# Swapping side chains on a minibinder for a general stress protein

The surface this binder covers is a stretch of beta strands bordered by helices and loops, where aromatic and other nonpolar side chains lie among charged ones. It belongs to a Hyphomicrobiales general stress protein with an FMN-binding split barrel domain. The binder has 63 residues and meets it with two helices.

Target sequence: MSNDDTRDQDRVWDLMKKIGFAMLVTRDGDRLRARPMSAYLARDENMVYFLTDARHHKDEEIARSPQVNLSFADASSQKYVSITGTAAISNDRGKIRELFTTTAKAWWDSAEDPNIRLLRITPDDAEFWDSPGTVVSYVKMAAAAVTGTRPDVGDNRKVAM

Starting binder: MDQAEYNALLKRQKRIFDQMEALATEMIEQPGKNPKARGLRMSALMAQANAVYRRMKALEAEQ

Predicted complex (target, then binder):
Amino acid sequence: MSNDDTRDQDRVWDLMKKIGFAMLVTRDGDRLRARPMSAYLARDENMVYFLTDARHHKDEEIARSPQVNLSFADASSQKYVSITGTAAISNDRGKIRELFTTTAKAWWDSAEDPNIRLLRITPDDAEFWDSPGTVVSYVKMAAAAVTGTRPDVGDNRKVAM
Amino acid sequence: MDQAEYNALLKRQKRIFDQMEALATEMIEQPGKNPKARGLRMSALMAQANAVYRRMKALEAEQ
Repeated sequence: MSNDDTRDQDRVWDLMKKIGFAMLVTRDGDRLRARPMSAYLARDENMVYFLTDARHHKDEEIARSPQVNLSFADASSQKYVSITGTAAISNDRGKIRELFTTTAKAWWDSAEDPNIRLLRITPDDAEFWDSPGTVVSYVKMAAAAVTGTRPDVGDNRKVAM
Repeated sequence: MDQAEYNALLKRQKRIFDQMEALATEMIEQPGKNPKARGLRMSALMAQANAVYRRMKALEAEQ
């Protein structure tokens, strides 16, 4: 792991925190669907969480097509992050209660609402735009694959998703 | 922090997010309809969401 990779990862987390919400893009059959959601950033777990409602179709969409995009954007400062990630839905009530202490009260009256679900996103890769102008950076967010296969990228080339 | 202001910002954030989701759905279901007006409206909604979020963060930091 190079110092440049660690610095870029840190910057991605900082940008996501500054922007605070993302358009979550999911696959619904042959179509893509997008909606804004408040992000709960768990940098120490390398996870991005959302609270969602089981009555919306996101559970079924994600179960069939777990690859998602998170797009964070703040045009006034020209800062953007595009995350490719792997999504899972969970009914982990402990984690839901932990996260419920912020913006969730606008959506549900209580952390005990049985319709609340945890959407867990493992970030795989990120592209980010961090300076005035158009400089884009790419960084791998997830560790190399389980088998220990490491991408042979000693330079900062973009990796096809 | 000013709890009344924070609660008002939460309600405003939800309203903005609901409008953004409805607009995104319209764009998918009625492609090509009013593209300039829809683009301008989405831009305005995103700018408002960014501003609300920044104000909420500022209030949280006052604790």

All structures and binding effects here are computed, not measured. Each trial makes one or two swaps in the reference, the best binder so far.

## Trial 1: K14E and A24R

Computed against the starting design, this pair is strongly negative for binding. On helix 1, binder K14 rests against target A106 and W107, while binder A24 grazes target A34. The variant cannot be placed reliably, so either the charge reversal or the added bulk could be responsible.

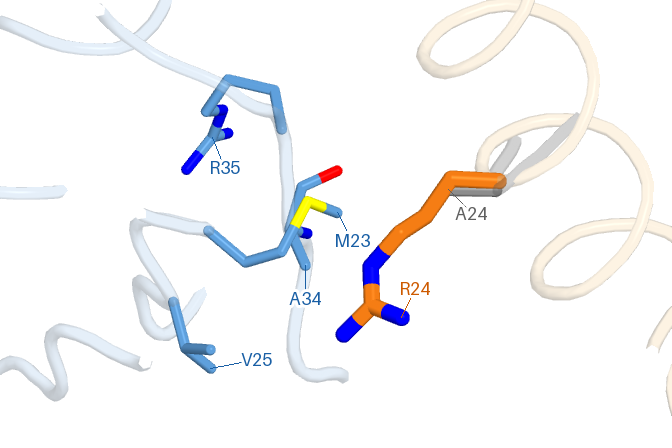
A24R laid onto the earlier pose near target M23, V25, A34 and R35, with the old side chain gray, the new one orange and target residues blue. Dashes in these pictures mark polar contacts in a single prediction; the text counts only contacts that most of the models share.

## Trial 2: D18S and E21R

Against the reference, these helix 1 swaps likely lose on binding. Binder position 18 makes no lasting contact either way. Binder R21 lies against target R35, as the glutamate does, but brings a positive charge near target K58. Repulsion plausibly outweighs a new hydrogen bond from binder K14 to the backbone of target A106.

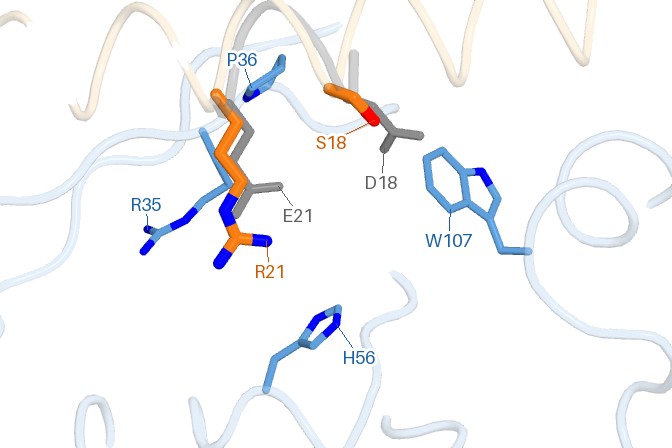
E21R and D18S with target R35, P36, H56 and W107.

## Trial 3: Y53M and K57D

Once these helix 2 swaps are made, the binder is predicted to grip more loosely. Binder Y53 hydrogen-bonds to the backbone of target K17 and lies over target I19 and G20, whereas binder K57 has no steady partner. Methionine lacks tyrosine's hydroxyl, a possible cause, but the variant's placement is uncertain.

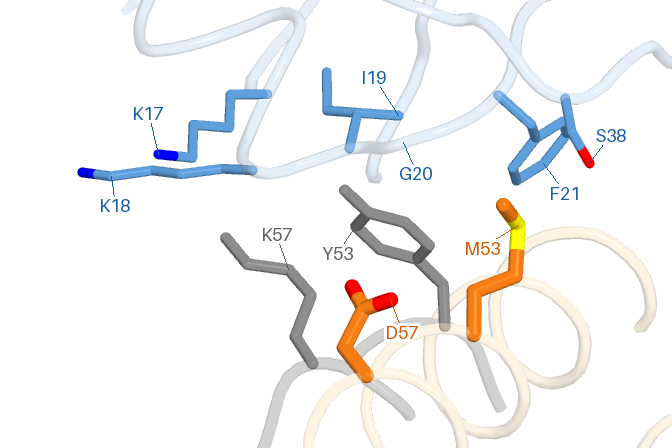
Y53M and K57D with target K17 through F21 and S38.

## Trial 4: G39E and M46F

With these helix 2 swaps, the binder is expected to bind more tightly. Binder M46 only brushes target F21 and A73, while phenylalanine settles against target F21 and M23. A broad, rigid ring probably covers this nonpolar patch better than a flexible chain. Binder position 39 has no steady contact before or after. Both swaps enter the reference.

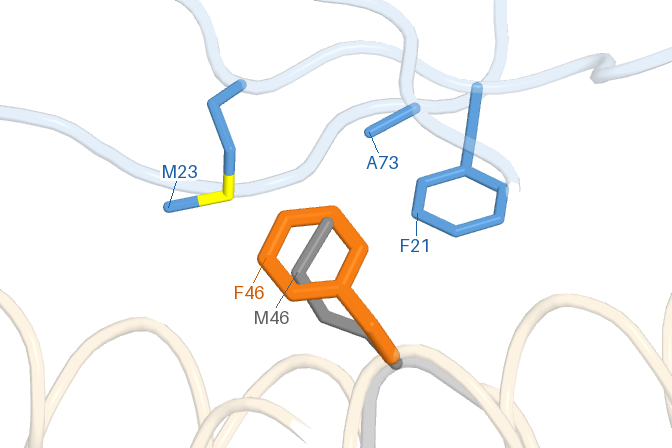
M46F with target F21, M23 and A73.

## Trial 5: E21K and E60R

Swapped into the reference, this pair severely impairs predicted binding. Binder E21 lies against target R35, and binder E60 skims target T103. No dependable pose emerges for the variant. Lysine may meet the same repulsion as arginine at position 21, though E60R could also contribute.

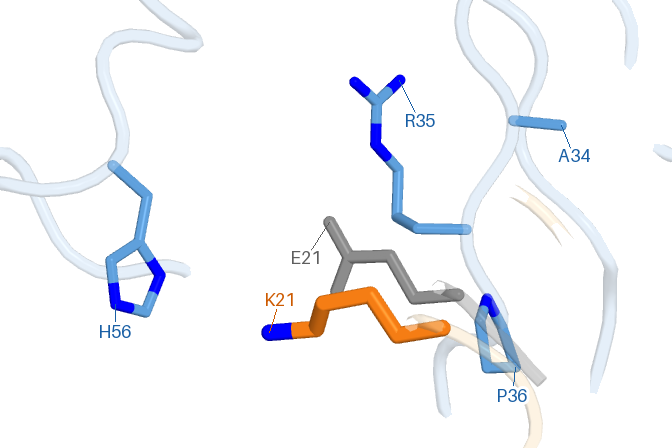
E21K with target A34, R35, P36 and H56.

## Trial 6: K14V and A44G

Introducing these swaps increases predicted affinity. Valine keeps binder position 14 against target W107, and a compact, uncharged side chain may suit that ring better. Binder position 44 makes no steady contact in either form, and binder N50 loses its contact with target F21. The contacts do not clearly explain the gain. Both swaps carry forward.

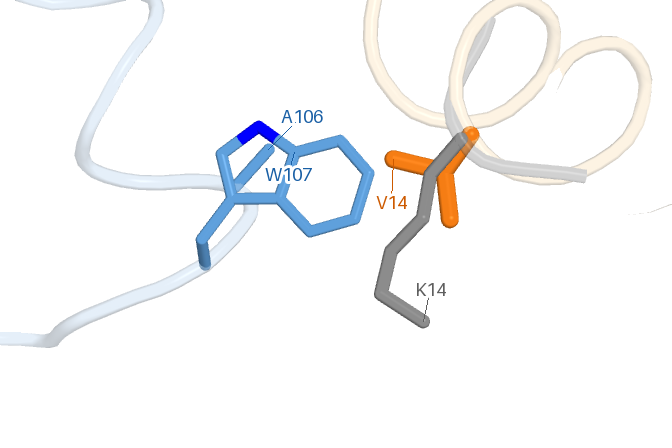
K14V with target A106 and W107.

## Trial 7: T25D and Y53H

The computed effect of this pair on binding is negative. Binder D25 turns a glancing contact with target R33 into a salt bridge, and binder N50 regains target F21. Binder H53 stays over target I19 and G20, but stops packing against target K18 and moves its hydrogen bond from the target backbone at K17 to K18. The smaller ring may cost more than the salt bridge returns.

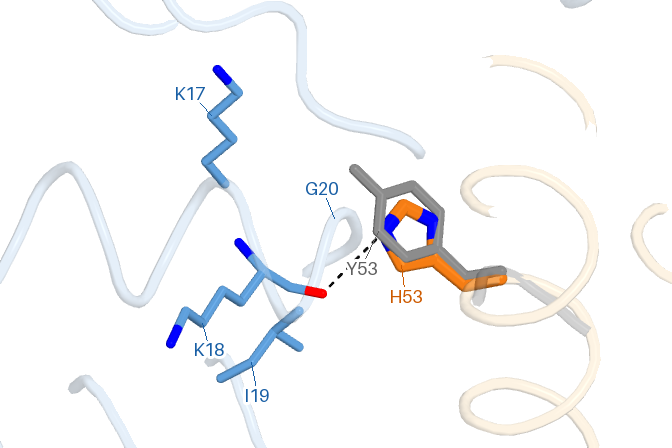
Y53H with target K17, K18, I19 and G20.

## Trial 8: F17Y and F46Y

Against the reference, these swaps likely lose heavily on binding. Binder Y17 keeps phenylalanine's contacts with target F21, P36, M37 and W107 and adds a hydrogen bond to target S38. Binder Y46 keeps target F21 and A73 but loses M23. Elsewhere, binder M20 gains target F21, and binder Y53 loses target K18. Burying a hydroxyl means stripping away its water, a cost that one or both sites may fail to repay.

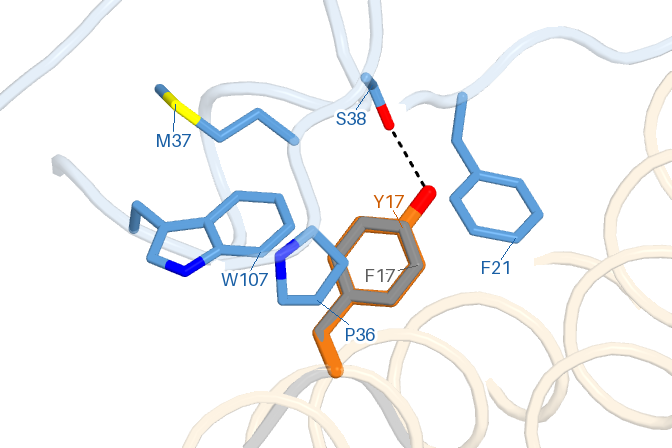
F17Y with target F21, P36, M37, S38 and W107.

## Trial 9: L10M and R54Q

Once these swaps are made, the modelled grip is far looser. Binder position 10 shifts from target T103 and A106 to T102 and T103. Binder position 54 trades its salt bridge with target D74 for a hydrogen bond to the backbone of target K18. Binder N50 picks up target F21 and a hydrogen bond to target D74, apparently too little to replace the charge pair, leucine's fit, or both.

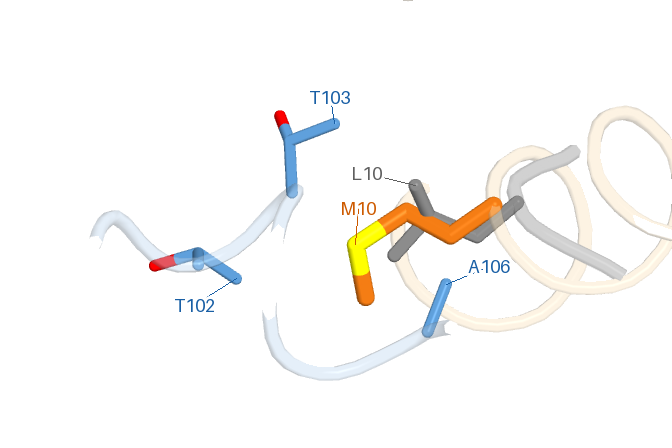
L10M with target T102, T103 and A106.

## Trial 10: F17S and M56L

With this pair, the binder is expected to bind much less tightly. Binder F17 nestles among target F21, P36, M37 and W107, while binder M56 hardly reaches target T103. The variant finds no convincing position. Small, polar serine probably leaves the ring's space unfilled, although its effect is not isolated.

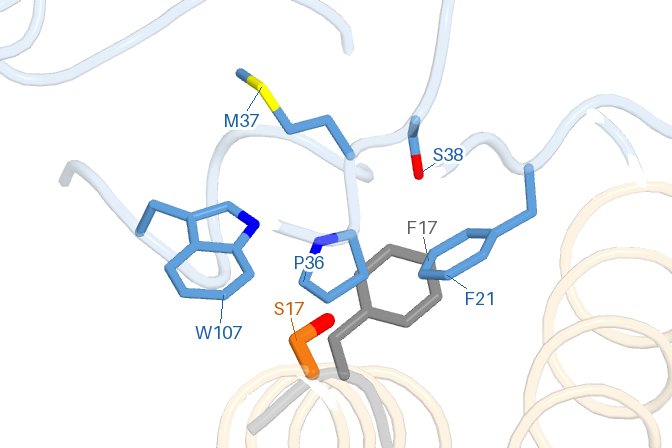
F17S with target F21, P36, M37, S38 and W107.

## Trial 11: F46M

Swapped back into the reference, methionine impairs predicted binding. The binder's packing against target F21, M23 and A73 dwindles to a light touch on F21 and A73, though binder N50 regains target F21. This lone reversal supports a real role for the ring in trial 4's gain, and F46 stays.

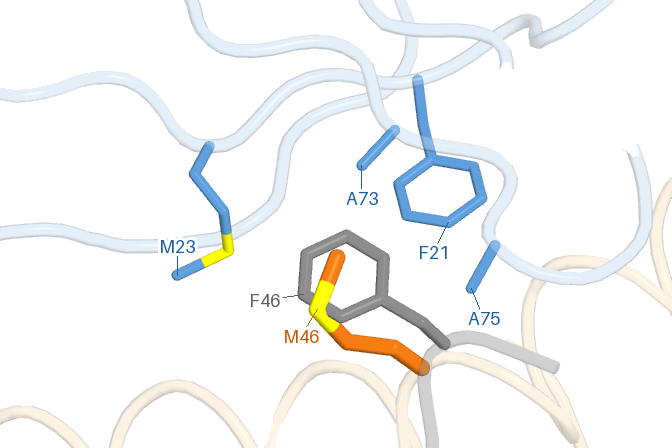
F46M with target F21, M23, A73 and A75.

## Trial 12: F46A and Y53H

Introducing these swaps sharply decreases predicted affinity. Alanine removes the binder ring covering target F21, M23 and A73, and histidine shrinks the one over target K18 through G20. Weakening two footholds of helix 2 together may be why no reliable pose appears.

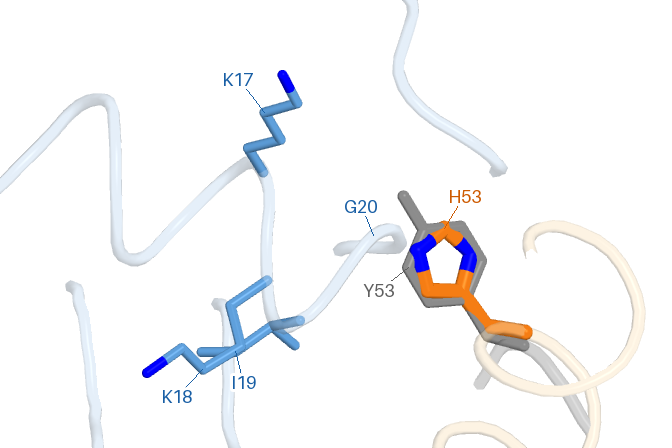
Y53H beside target K17 through G20.

## Trial 13: Y53D

Computed against the reference, Y53D is strongly negative for binding. Aspartate loses the hydrogen bond to the backbone of target K17 and only skims target K18, I19 and G20. It seems too short to cover this stretch, and its charge would sit poorly near backbone carbonyls.

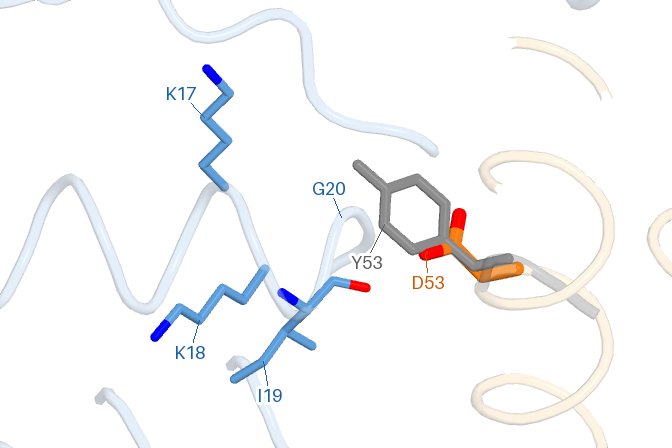
Y53D with target K17, K18, I19 and G20.

## Trial 14: Q13R and N50M

This pair likely loses on binding by a wide margin. Binder Q13 just grazes target S38, but binder N50 hydrogen-bonds to the target backbone at A73 and A75 and rests against target D74. Methionine cannot replace those amide bonds, which makes it a suspect, though the variant has no trustworthy pose to inspect.

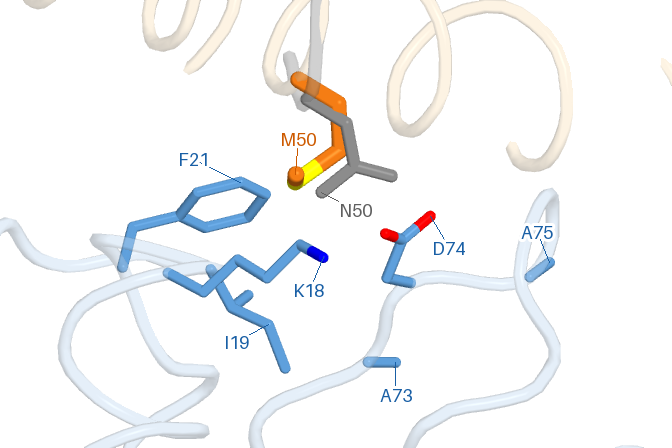
N50M with target F21, A73, D74, A75 and nearby residues.

## Trial 15: Y6M and L10F

Once these helix 1 swaps are made, the binder is predicted to grip far more loosely. Binder position 6 loses its faint contact with target T102 and T103. Binder F10 keeps leucine's partners, target T103 and A106, and adds T102. The ring may fit awkwardly, but the contacts do not explain so large a loss.

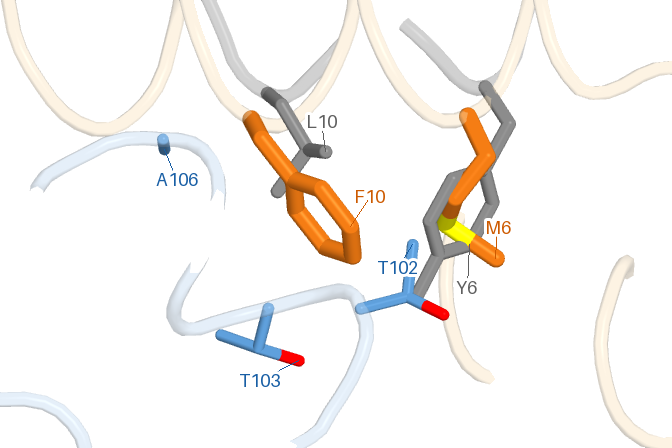
L10F and Y6M with target T102, T103 and A106.

## Trial 16: Y53N

With Y53N, the binder is expected to bind less tightly. Asparagine hydrogen-bonds to the target backbone at I19 instead of K17 and gives up tyrosine's packing, while binder N50 regains target F21. The loss is milder than with aspartate, perhaps because a neutral amide can still donate a hydrogen bond.

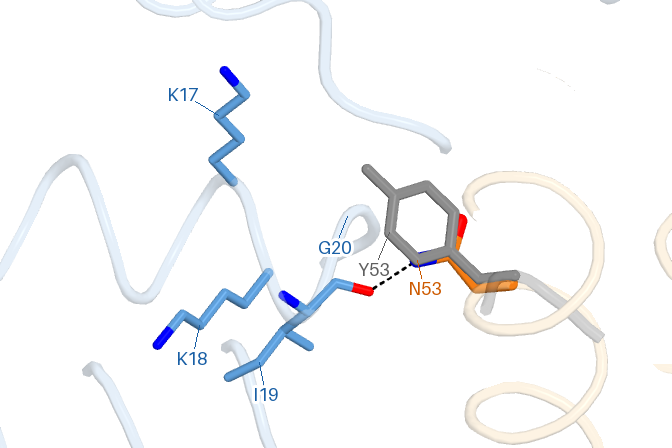
Y53N with target K17, K18, I19 and G20.

## Trial 17: S43D

Swapped into the reference, S43D boosts predicted binding. On helix 2, serine brushes target A75, and aspartate adds only light contact with target S137 and Y138. More happens elsewhere: binder M27 meets target V139, binder E29 forms a salt bridge with target R31, and binder E39 hydrogen-bonds to target S137, while binder Y53 loses target K18. The benefit may therefore come from a shift in how the binder sits. S43D is kept.

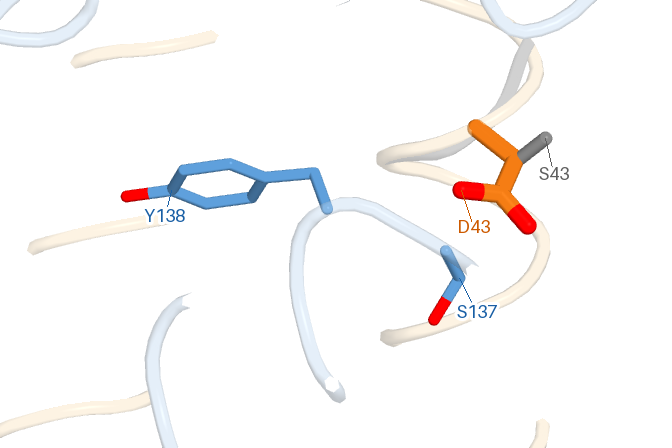
S43D with target S137 and Y138, the old binder laid onto the new pose.

## Trial 18: F17M

Introducing F17M greatly decreases predicted affinity. Binder F17 sits against target F21, P36 and M37, and the methionine variant cannot be placed with confidence. Since methionine is also nonpolar, this single swap suggests that the ring's shape matters.

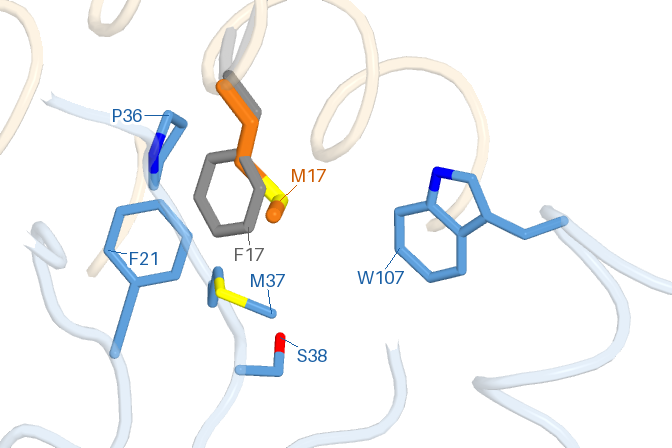
F17M with target F21, P36, M37, S38 and W107.

## What this target wants

The best design comes from trial 17. It carries K14V, G39E, S43D, A44G and M46F, has a confidently modelled interface, and is predicted to bind far better than the start.

Final binder: MDQAEYNALLKRQVRIFDQMEALATEMIEQPGKNPKARELRMDGLFAQANAVYRRMKALEAEQ

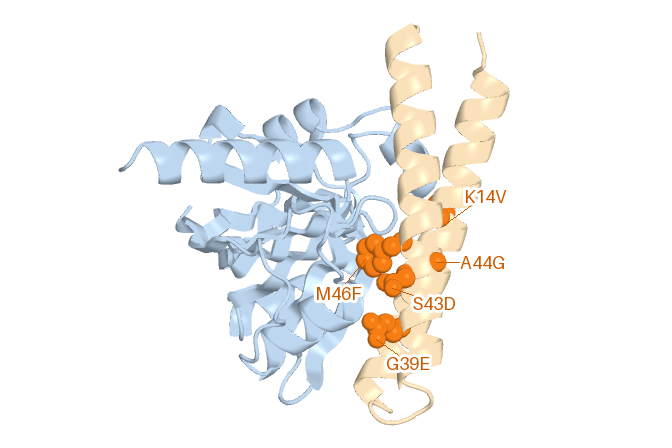
The final complex, with the target pale blue, the binder pale orange and side chains that differ from the start as orange spheres.

The predictions favor three aromatic anchors on the binder, each supported by a single swap. Phenylalanines at 17 and 46 cover the nonpolar patch around target F21, and tyrosine at 53 combines packing with a backbone hydrogen bond along target K17 through G20. Aspartate at binder position 43 also helps as a lone swap, apparently by bringing other residues into contact.

Paired swaps give less certain support for binder L10 against target T103, binder V14 against target W107, and binder E21 beside target R35. The same holds for binder N50 and R54 near target D74.

The predictions disfavor smaller or more flexible replacements for the anchors, tyrosines at 17 and 46 together, and, more tentatively, positive charge at binder position 21. They favor keeping the anchors intact even when a variant that alters them offers a new hydrogen bond or salt bridge.